# Mutating a nanobody against HypA

The target is the hydrogenase maturation factor HypA from a Clostridia bacterium: MHELALAQEMLVILNEEAARHRLKKVTGITLEVGVLANVVPEALSFAFEALTGDTIFEGATLVLHKIPVKAVCQDCGESYTALQIPFFCPQCKSNKASILAGTELHIVNLMGEAHDDY

The starting binder is a nanobody, numbered sequentially along its chain: QVQLVESGGGSVQAGGSLRLSCAASGNTSSISIMGWFRQAPGKEREGVAALITSDGSTYYADSVKGRFTVSLDNAKNTVYLQMNSLKPEDTALYYCAAIRPRPLGDGSYKYGPAYWGQGTQVTVSA

Folding the sequences together gives this model.
């Protein structure tokens, strides 16, 4: 499952980020997910549940913000956005585009409880 | 909230079949994914199969592809796991899980935490 492999990779980064912020429990995770990243939010969320049992991430909520495609048409130069696949230049109907945004899969924010420091 | 009740576990010889059921009750109208996890003693919990309720798309662990089938009866809010060609390594406690996303008002959704059933034991003997 594509989303399981993504969740596994993301958990490595999440553990590093939680350690940097001295978090003992993570209650919320916010992601940016590009339309072109080909991520099914439900599947990613379910994969997270599979991988986070008995971890500091257990029971954390997941928020996914979709990032639209931003593109420049290779035939006519028009800059445009698209909310779904497939997409075409609105000016000339070309399917040839340079992609400026829409492939993201980033951790934007963690919410949680820090260790006590004295 | 959502309650999940599994049934259909039991003991079977290798090569046999079992069908697990998971009935959802409570606030079920916005459940977006349901599926099955399993945990054998001394092992980490693993995802087995899942189904997206809006379009029926299914996902399977590689270890069960071709042998297990997940399905949904929308009228009964019940997800099933048909397990065929069972192997001793399929022995585990099987859990149903469901996710009901909540809208945040800006077009995004908050996913999880999942609702979990109590689990049903599947034992496959050689």
């Amino acid at each position: 499952m594509h989303e399981l492999a993504l969740a596994q990779e993301m958990l490595v980064i999440l553990n590093e980020e939680a350690a940097r912020h001295r978090l003992k429990k993570v209650t919320g995770i916010t992601l940016e997910v590009g339309v072109l990243a080909n991520v099914v939010p439900e599947a990613l969320s379910f994969a997270f549940e599979a991988l986070t049992g008995d971890t500091i991430f257990e029971g954390a909520t997941l928020v996914l913000h979709k990032i639209p495609v931003k593109a420049v048409c290779q035939d006519c130069g028009e800059s445009y956005t698209a909310l779904q696949i497939p997409f075409f230049c609105p000016q000339c109907k070309s399917n040839k585009a340079s992609i400026l945004a829409g492939t993201e899969l980033h951790i934007v924010n963690l919410m949680g409880e820090a260790h006590d420091d004295y | 909230q959502v309650q999940l009740v599994e049934s259909g576990g039991g003991s079977v010889q290798a090569g046999g079949s079992l069908r697990l059921s998971c009935a959802a009750s409570g606030n079920t109208s916005s459940i977006s994914i349901m599926g099955w996890f399993r945990q054998a003693p001394g092992k980490e919990r693993e995802g087995v199969a899942a189904l997206i309720t809006s379009d029926g798309s299914t996902y399977y662990a590689d270890s069960v592809k071709g042998r297990f089938t997940v399905s949904l009866d929308n009228a009964k809010n019940t997800v099933y796991l048909q397990m065929n060609s069972l192997k001793p390594e399929d022995t585990a406690l099987y859990y149903c899980a469901a996710i009901r996303p909540r809208p945040l008002g800006d077009g995004s959704y908050k996913y999880g935490p999942a609702y979990w059933g109590q689990g049903t034991q599947v034992t496959v003997s050689a």

All structures and binding outcomes here are computed predictions, not measurements.

1. The first variant makes Y111V in the starting design, our initial reference. In the binder's CDR3 loop, Y111 rests against target P41, E42, S45 and L62, and its backbone hydrogen-bonds to that of L62. With this mutation, the complex is predicted to form far less readily. The model finds no reliable placement for the binder. Valine is probably too short to cover the surface that the tyrosine ring spans.

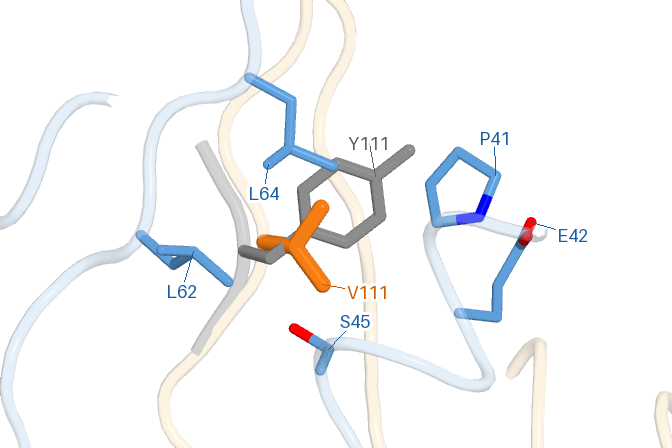
Y111V beside target P41, E42, S45 and L62, with the old side chain in gray, the new one in orange and target residues in blue. Only one of the repeated predictions is pictured each time, with dashes for its possible hydrogen bonds; the discussion ignores those that don't recur across predictions.

2. Next comes Y59A/R102S. Binder Y59, in CDR2, lies against target M1 and A43, while R102 in CDR3 only grazes target T61. Once both mutations are made, the binder is expected to grip far more loosely than the reference. Its position becomes uncertain. Losing the aromatic ring is a plausible cause, although neither mutation is tested alone.

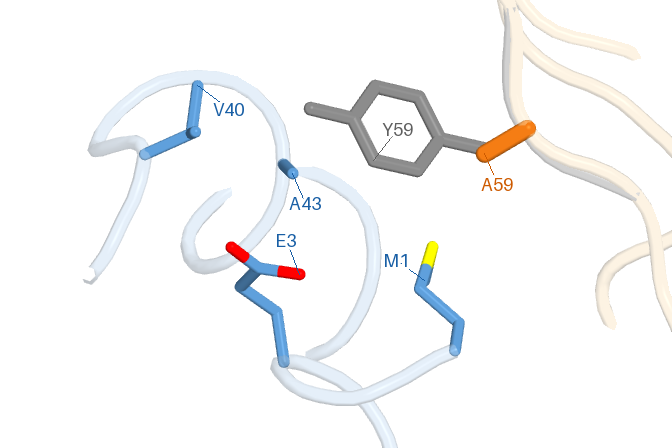
Y59A near target M1, E3, V40 and A43, overlaid on the reference pose.

3. In A50T/I52L/Y59F/G112V, three mutations fall in CDR2, where binder A50 contacts target F46, I52 contacts E42, and Y59 contacts M1 and A43. Binder G112 skims target S45, E49 and T61. The predicted change in binding is a large decrease. No dependable complex emerges. Branched side chains may crowd positions 50 and 112, but the four effects cannot be separated.

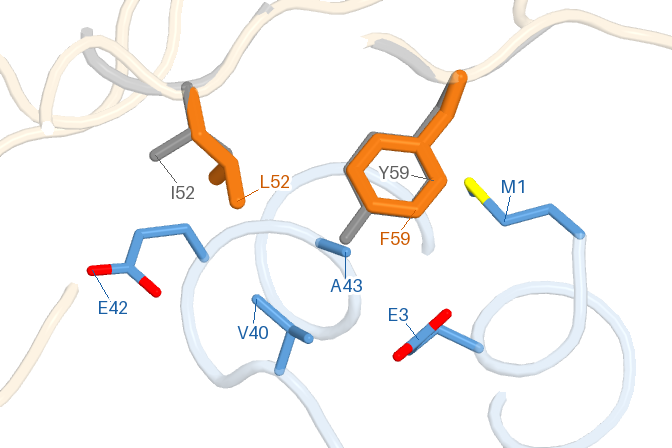
Y59F and I52L near target M1, V40, E42 and A43, overlaid on the reference pose.

4. I33K/S108G changes binder I33, which sits in CDR1 against target E42 and F46, and S108, which brushes the target strand at V63, L64 and H65. Given these mutations, predicted binding drops sharply. The model cannot place the binder with confidence. Lysine might in principle pair with E42, but its charge may be poorly tolerated beside the F46 ring.

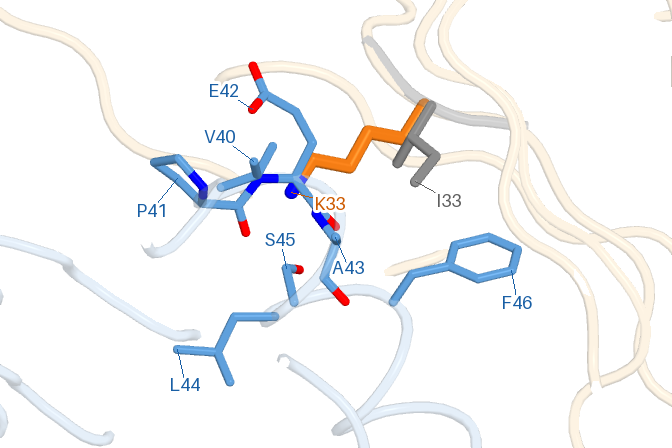
I33K near target E42, A43, S45 and F46, overlaid on the reference pose.

5. S32F/I33S/I99K/S108K alters three binder residues facing a target helix: S32 meets E42, I33 meets E42 and F46, and I99 meets S45 and F46. Binder S108 lightly touches the target strand. Per the model, this combination probably impairs recognition severely. No trustworthy pose results. Replacing two isoleucines with polar residues may strip hydrophobic cover from F46.

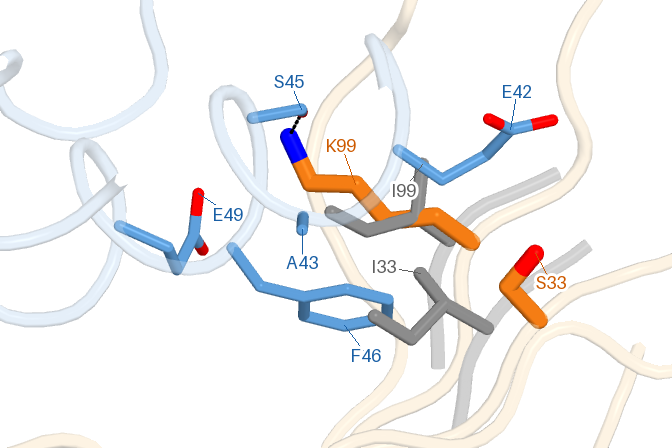
I99K and I33S with target E42, S45, F46 and E49.

6. The next variant is G35F/A50V/I52K/Y111I. Binder G35 grazes target F46, binder A50 rests on that same ring, I52 contacts target E42, and Y111 bridges the target's helix and strand. Carrying these mutations, the modelled complex appears far less stable than the reference. Its geometry is unresolved. Added bulk around F46 and loss of the tyrosine could both contribute.

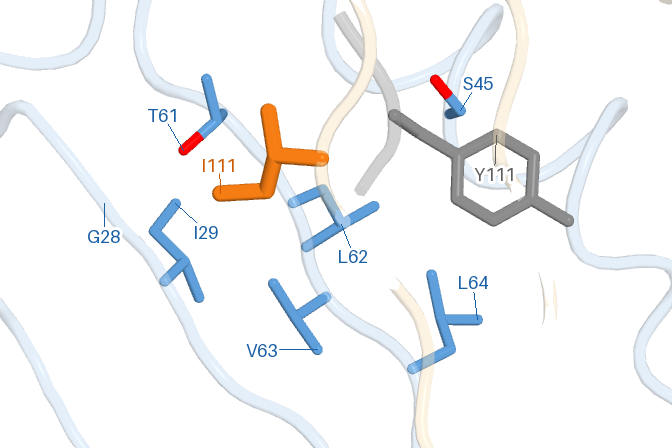
Y111I near target S45, T61, L62 and L64, overlaid on the reference pose.

7. P113Y replaces a CDR3 proline that lies against target G59. If the binder takes this mutation, the complex is predicted to form much less readily. There is no reliable pose in which to inspect the tyrosine. Proline restricts the backbone, so it may hold the loop in a useful shape, or the larger ring may simply not fit.

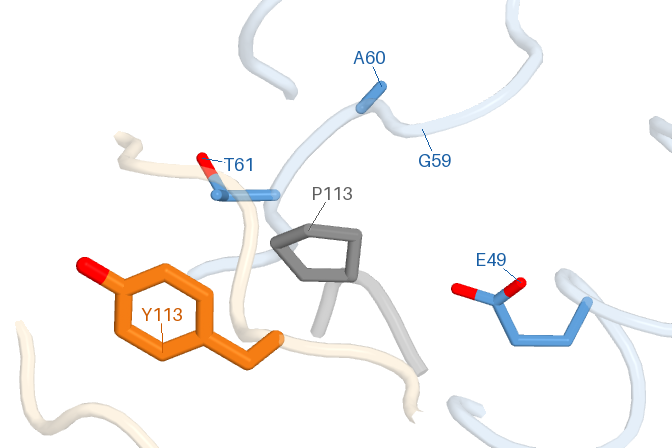
P113Y near target E49, G59, A60 and T61, overlaid on the reference pose.

8. I33M/G35A/Y59G/G112E involves all three binder loops. I33 contacts target E42 and F46, and Y59 contacts target M1 and A43. The glycines make only faint contact, G35 with target F46 and G112 with S45, E49 and T61. Once mutated, the binder is expected to hold the target far more loosely. It finds no convincing placement, perhaps because one ring is removed while other sites are crowded. The starting design remains the reference.

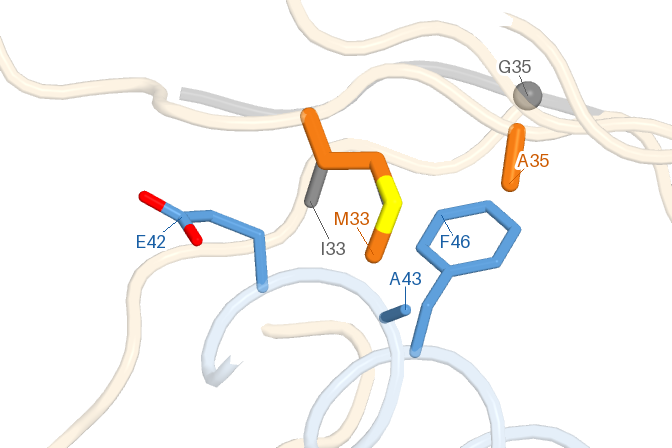
I33M and G35A near target E42, A43 and F46, overlaid on the reference pose.

9. M34F/S108I changes two marginal contacts: binder M34 near target F46, and S108 near target V63, L64 and H65. The computed effect on binding is a large decrease. I108 now leans on H65, but F34 makes no consistent target contact. Binder L104 loses target V63, Y111 no longer nestles against L62, and A114 loses its backbone hydrogen bond to E49. Position 34 usually points into a nanobody's core, so phenylalanine may distort the binding face from within.

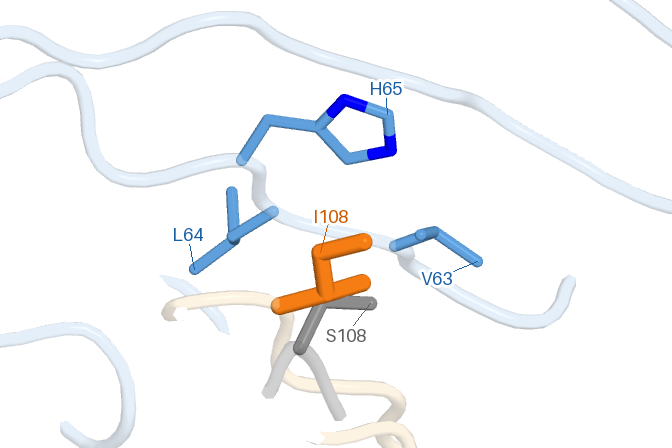
S108I with target V63, L64 and H65.

10. S108Y changes only the binder serine that brushes target V63, L64 and H65. Given this mutation, predicted binding rises, and the variant becomes the reference. Y108 lies against V63 and H65 and hydrogen-bonds to H65. Backbone hydrogen bonds also form from binder G107 to target K66 and from binder Y109 to target L64, and Y109 rests on K66. Binder K110 loses target V63, and Y111 loses its close packing with L62. The tyrosine seems to help CDR3 pair along the target strand, outweighing those losses.

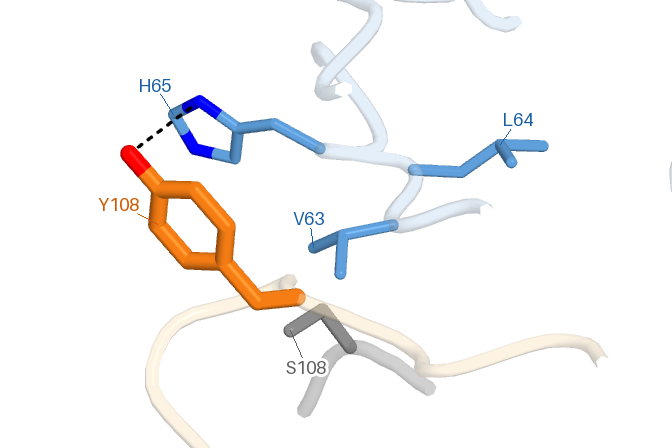
S108Y with target V63, L64 and H65.

11. Building on S108Y, I52D/L104V alters binder I52, which contacts target E42, and L104, which contacts target V63. According to the model, the pair probably weakens recognition greatly. The binder has no well-defined position. Repulsion between the new aspartate and E42 is a reasonable suspect, though shortening L104 may also matter.

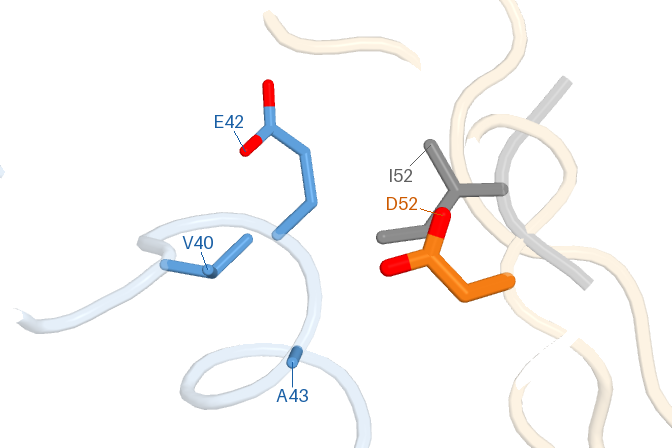
I52D with target V40, E42 and A43.

12. I99N/K110E changes binder I99, lying against target S45 and F46, and K110, lying against target T61. With both mutations, the modelled complex appears more stable than the reference and takes its place. N99 only skims S45 and F46, whereas E110 contacts both T61 and V63. Binder Y111 gains a hydrogen bond to target E42 and W116 reaches target E49, while L104 and Y108 ease away from V63. Since position 99 loses contact, K110E is the likelier contributor, but no variant isolates it.

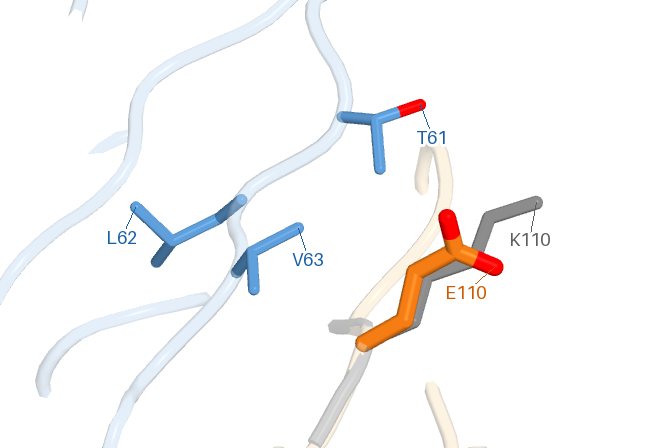
K110E with target T61, L62 and V63.

13. I33L/L104R is added to a reference now carrying I99N/S108Y/K110E. Binder I33 contacts target E42 and F46, and L104 just reaches target V63. If these mutations are made, the complex is predicted to form far less readily. Both new residues keep much the same contacts, and binder N99 gains a hydrogen bond to target S45. However, binder A97 loses target F46, and the hydrogen bonds from Y111 to target E42 and from A114 to target E49 disappear. This suggests an indirect shift in how CDR3 sits.

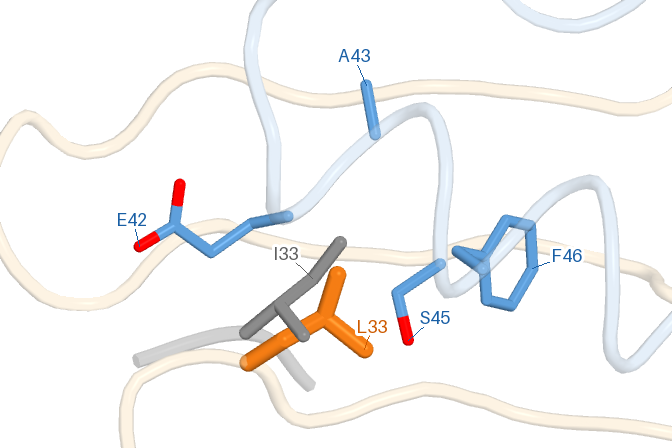
I33L with target E42, A43, S45 and F46.

14. D106G/Y108S/Y111G/A114G shrinks four CDR3 side chains. D106 grazes target H65, and Y108 rests on it and hydrogen-bonds to it. Y111 contacts target P41, E42, S45 and L64, with hydrogen bonds to E42 and the L62 backbone. A114 touches target E49 and bonds to it through its own backbone. Once these mutations are made, the expected grip is far looser than the reference's. No credible pose remains, probably because two rings are gone and the new glycines make the loop more flexible.

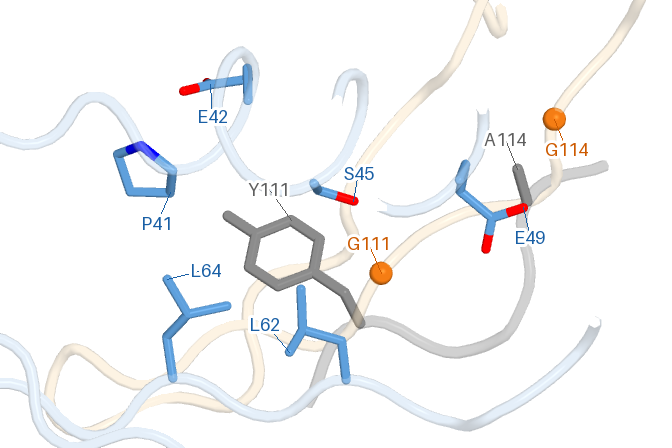
Y111G and A114G with target P41, E42, S45, E49, L62 and L64.

15. G107L adds a side chain to the binder glycine whose backbone hydrogen-bonds to that of target K66. The predicted result is a large decrease in binding, so the reference stands. L107 keeps the backbone bond and contacts target K66, P68 and L83, and binder L104 regains target V63. Binder Y111 loses its hydrogen bond to target E42. These contacts, mostly gains, do not explain so large a drop.

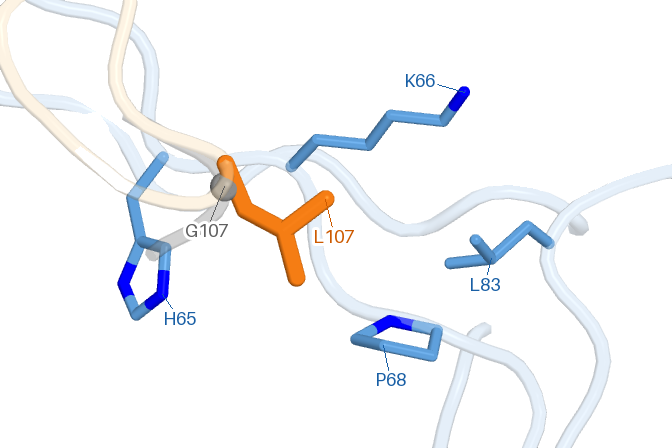
G107L with target H65, K66, P68 and L83.

16. I33L/N99I/P101E/G107L combines two earlier mutations, a reversion and a new charge. In the reference, binder I33 contacts target E42 and F46, N99 skims S45 and F46, P101 has no lasting target contact, and G107 pairs with the K66 backbone. Given all four, predicted binding rises, and this variant becomes the reference. L33 keeps its partners, I99 settles back onto S45 and F46, and L107 again reaches K66, P68 and L83. Binder L104 regains target V63, while A97 loses F46 and Y111 loses both its S45 contact and its E42 hydrogen bond. E101 lies near the like charge of target E42, normally a penalty. Both new leucines appeared in poorer variants, so their effects may depend on context, perhaps on the restored I99 or on a loop freed of proline 101.

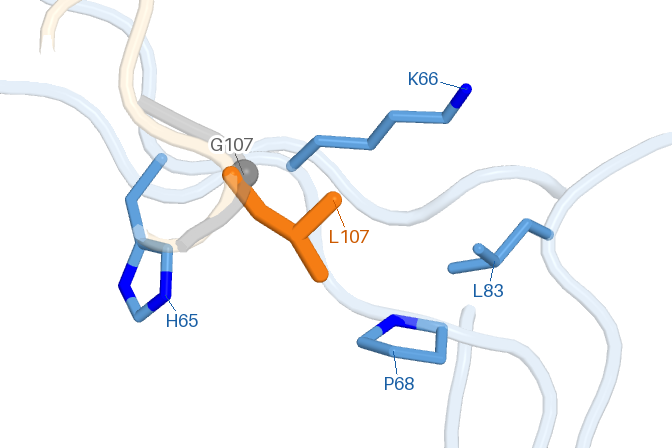
G107L in the combined variant, with target H65, K66, P68 and L83.

17. Y111N/G112L changes neighbors in CDR3. Y111 contacts target P41, E42 and L64 and pairs with the L62 backbone, while G112 lightly touches target S45 and T61. Per the model, these mutations probably impair recognition severely, and they are not kept. The binder cannot be placed reliably. As in earlier variants, removing the ring at 111 or adding bulk at 112 may unseat the loop.

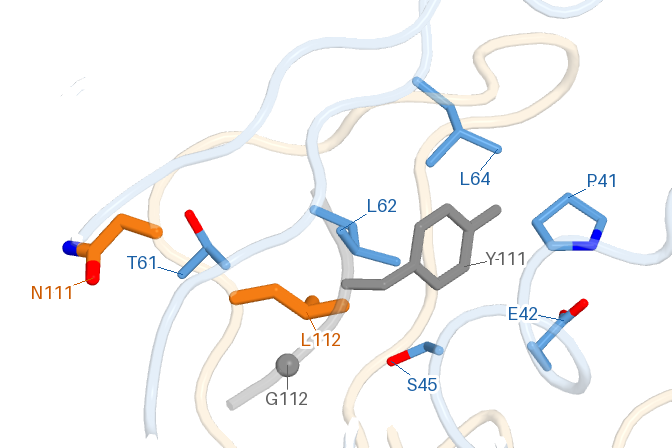
Y111N and G112L near target P41, E42, S45, T61 and L62, overlaid on the reference pose.

The best design overall is variant 16, which differs from the start by I33L/P101E/G107L/S108Y/K110E. It is predicted to bind far better than the starting nanobody, and its interface is modelled with confidence.

Its sequence is: QVQLVESGGGSVQAGGSLRLSCAASGNTSSISLMGWFRQAPGKEREGVAALITSDGSTYYADSVKGRFTVSLDNAKNTVYLQMNSLKPEDTALYYCAAIRERPLGDLYYEYGPAYWGQGTQVTVSA

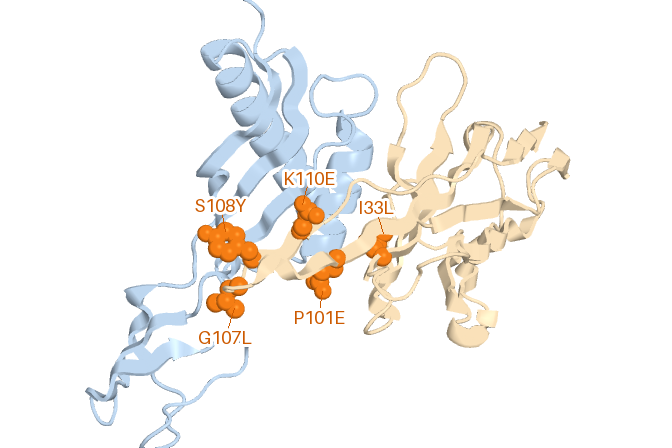
The whole final complex, with the target in pale blue, the binder in pale orange and side chains that differ from the start as orange spheres.

The predictions favor a binder that covers two neighboring surfaces of HypA. On the target helix bearing E42, F46 and E49, they favor mostly hydrophobic side chains. Binder F37, A50, I99 and leucine or isoleucine at 33 surround F46, although asparagine at 99 is tolerated alongside K110E. Binder S32 and I52 meet target E42, and Y59 covers target M1, V40 and A43. Binder R45 and the A114 backbone supply hydrogen bonds to target E49.

Along the target strand from T61 to K66, the predictions favor backbone pairing through binder positions 107, 109 and 111. Tyrosine at 108, offering target H65 both a ring and a hydrogen bond, is the only mutation predicted to help on its own. Glutamate at 110 and leucine at 107 appear in improved designs only with other mutations, and G107L alone is strongly unfavorable, so added contacts are no guarantee of better predicted binding.

The predictions argue most directly against Y111V and P113Y, and every variant lacking Y111 fares far worse. With less certainty, because the mutations came in groups, they also favor keeping Y59, avoiding charge at binder positions 33 and 52, and leaving binder G35, A50 and G112 small.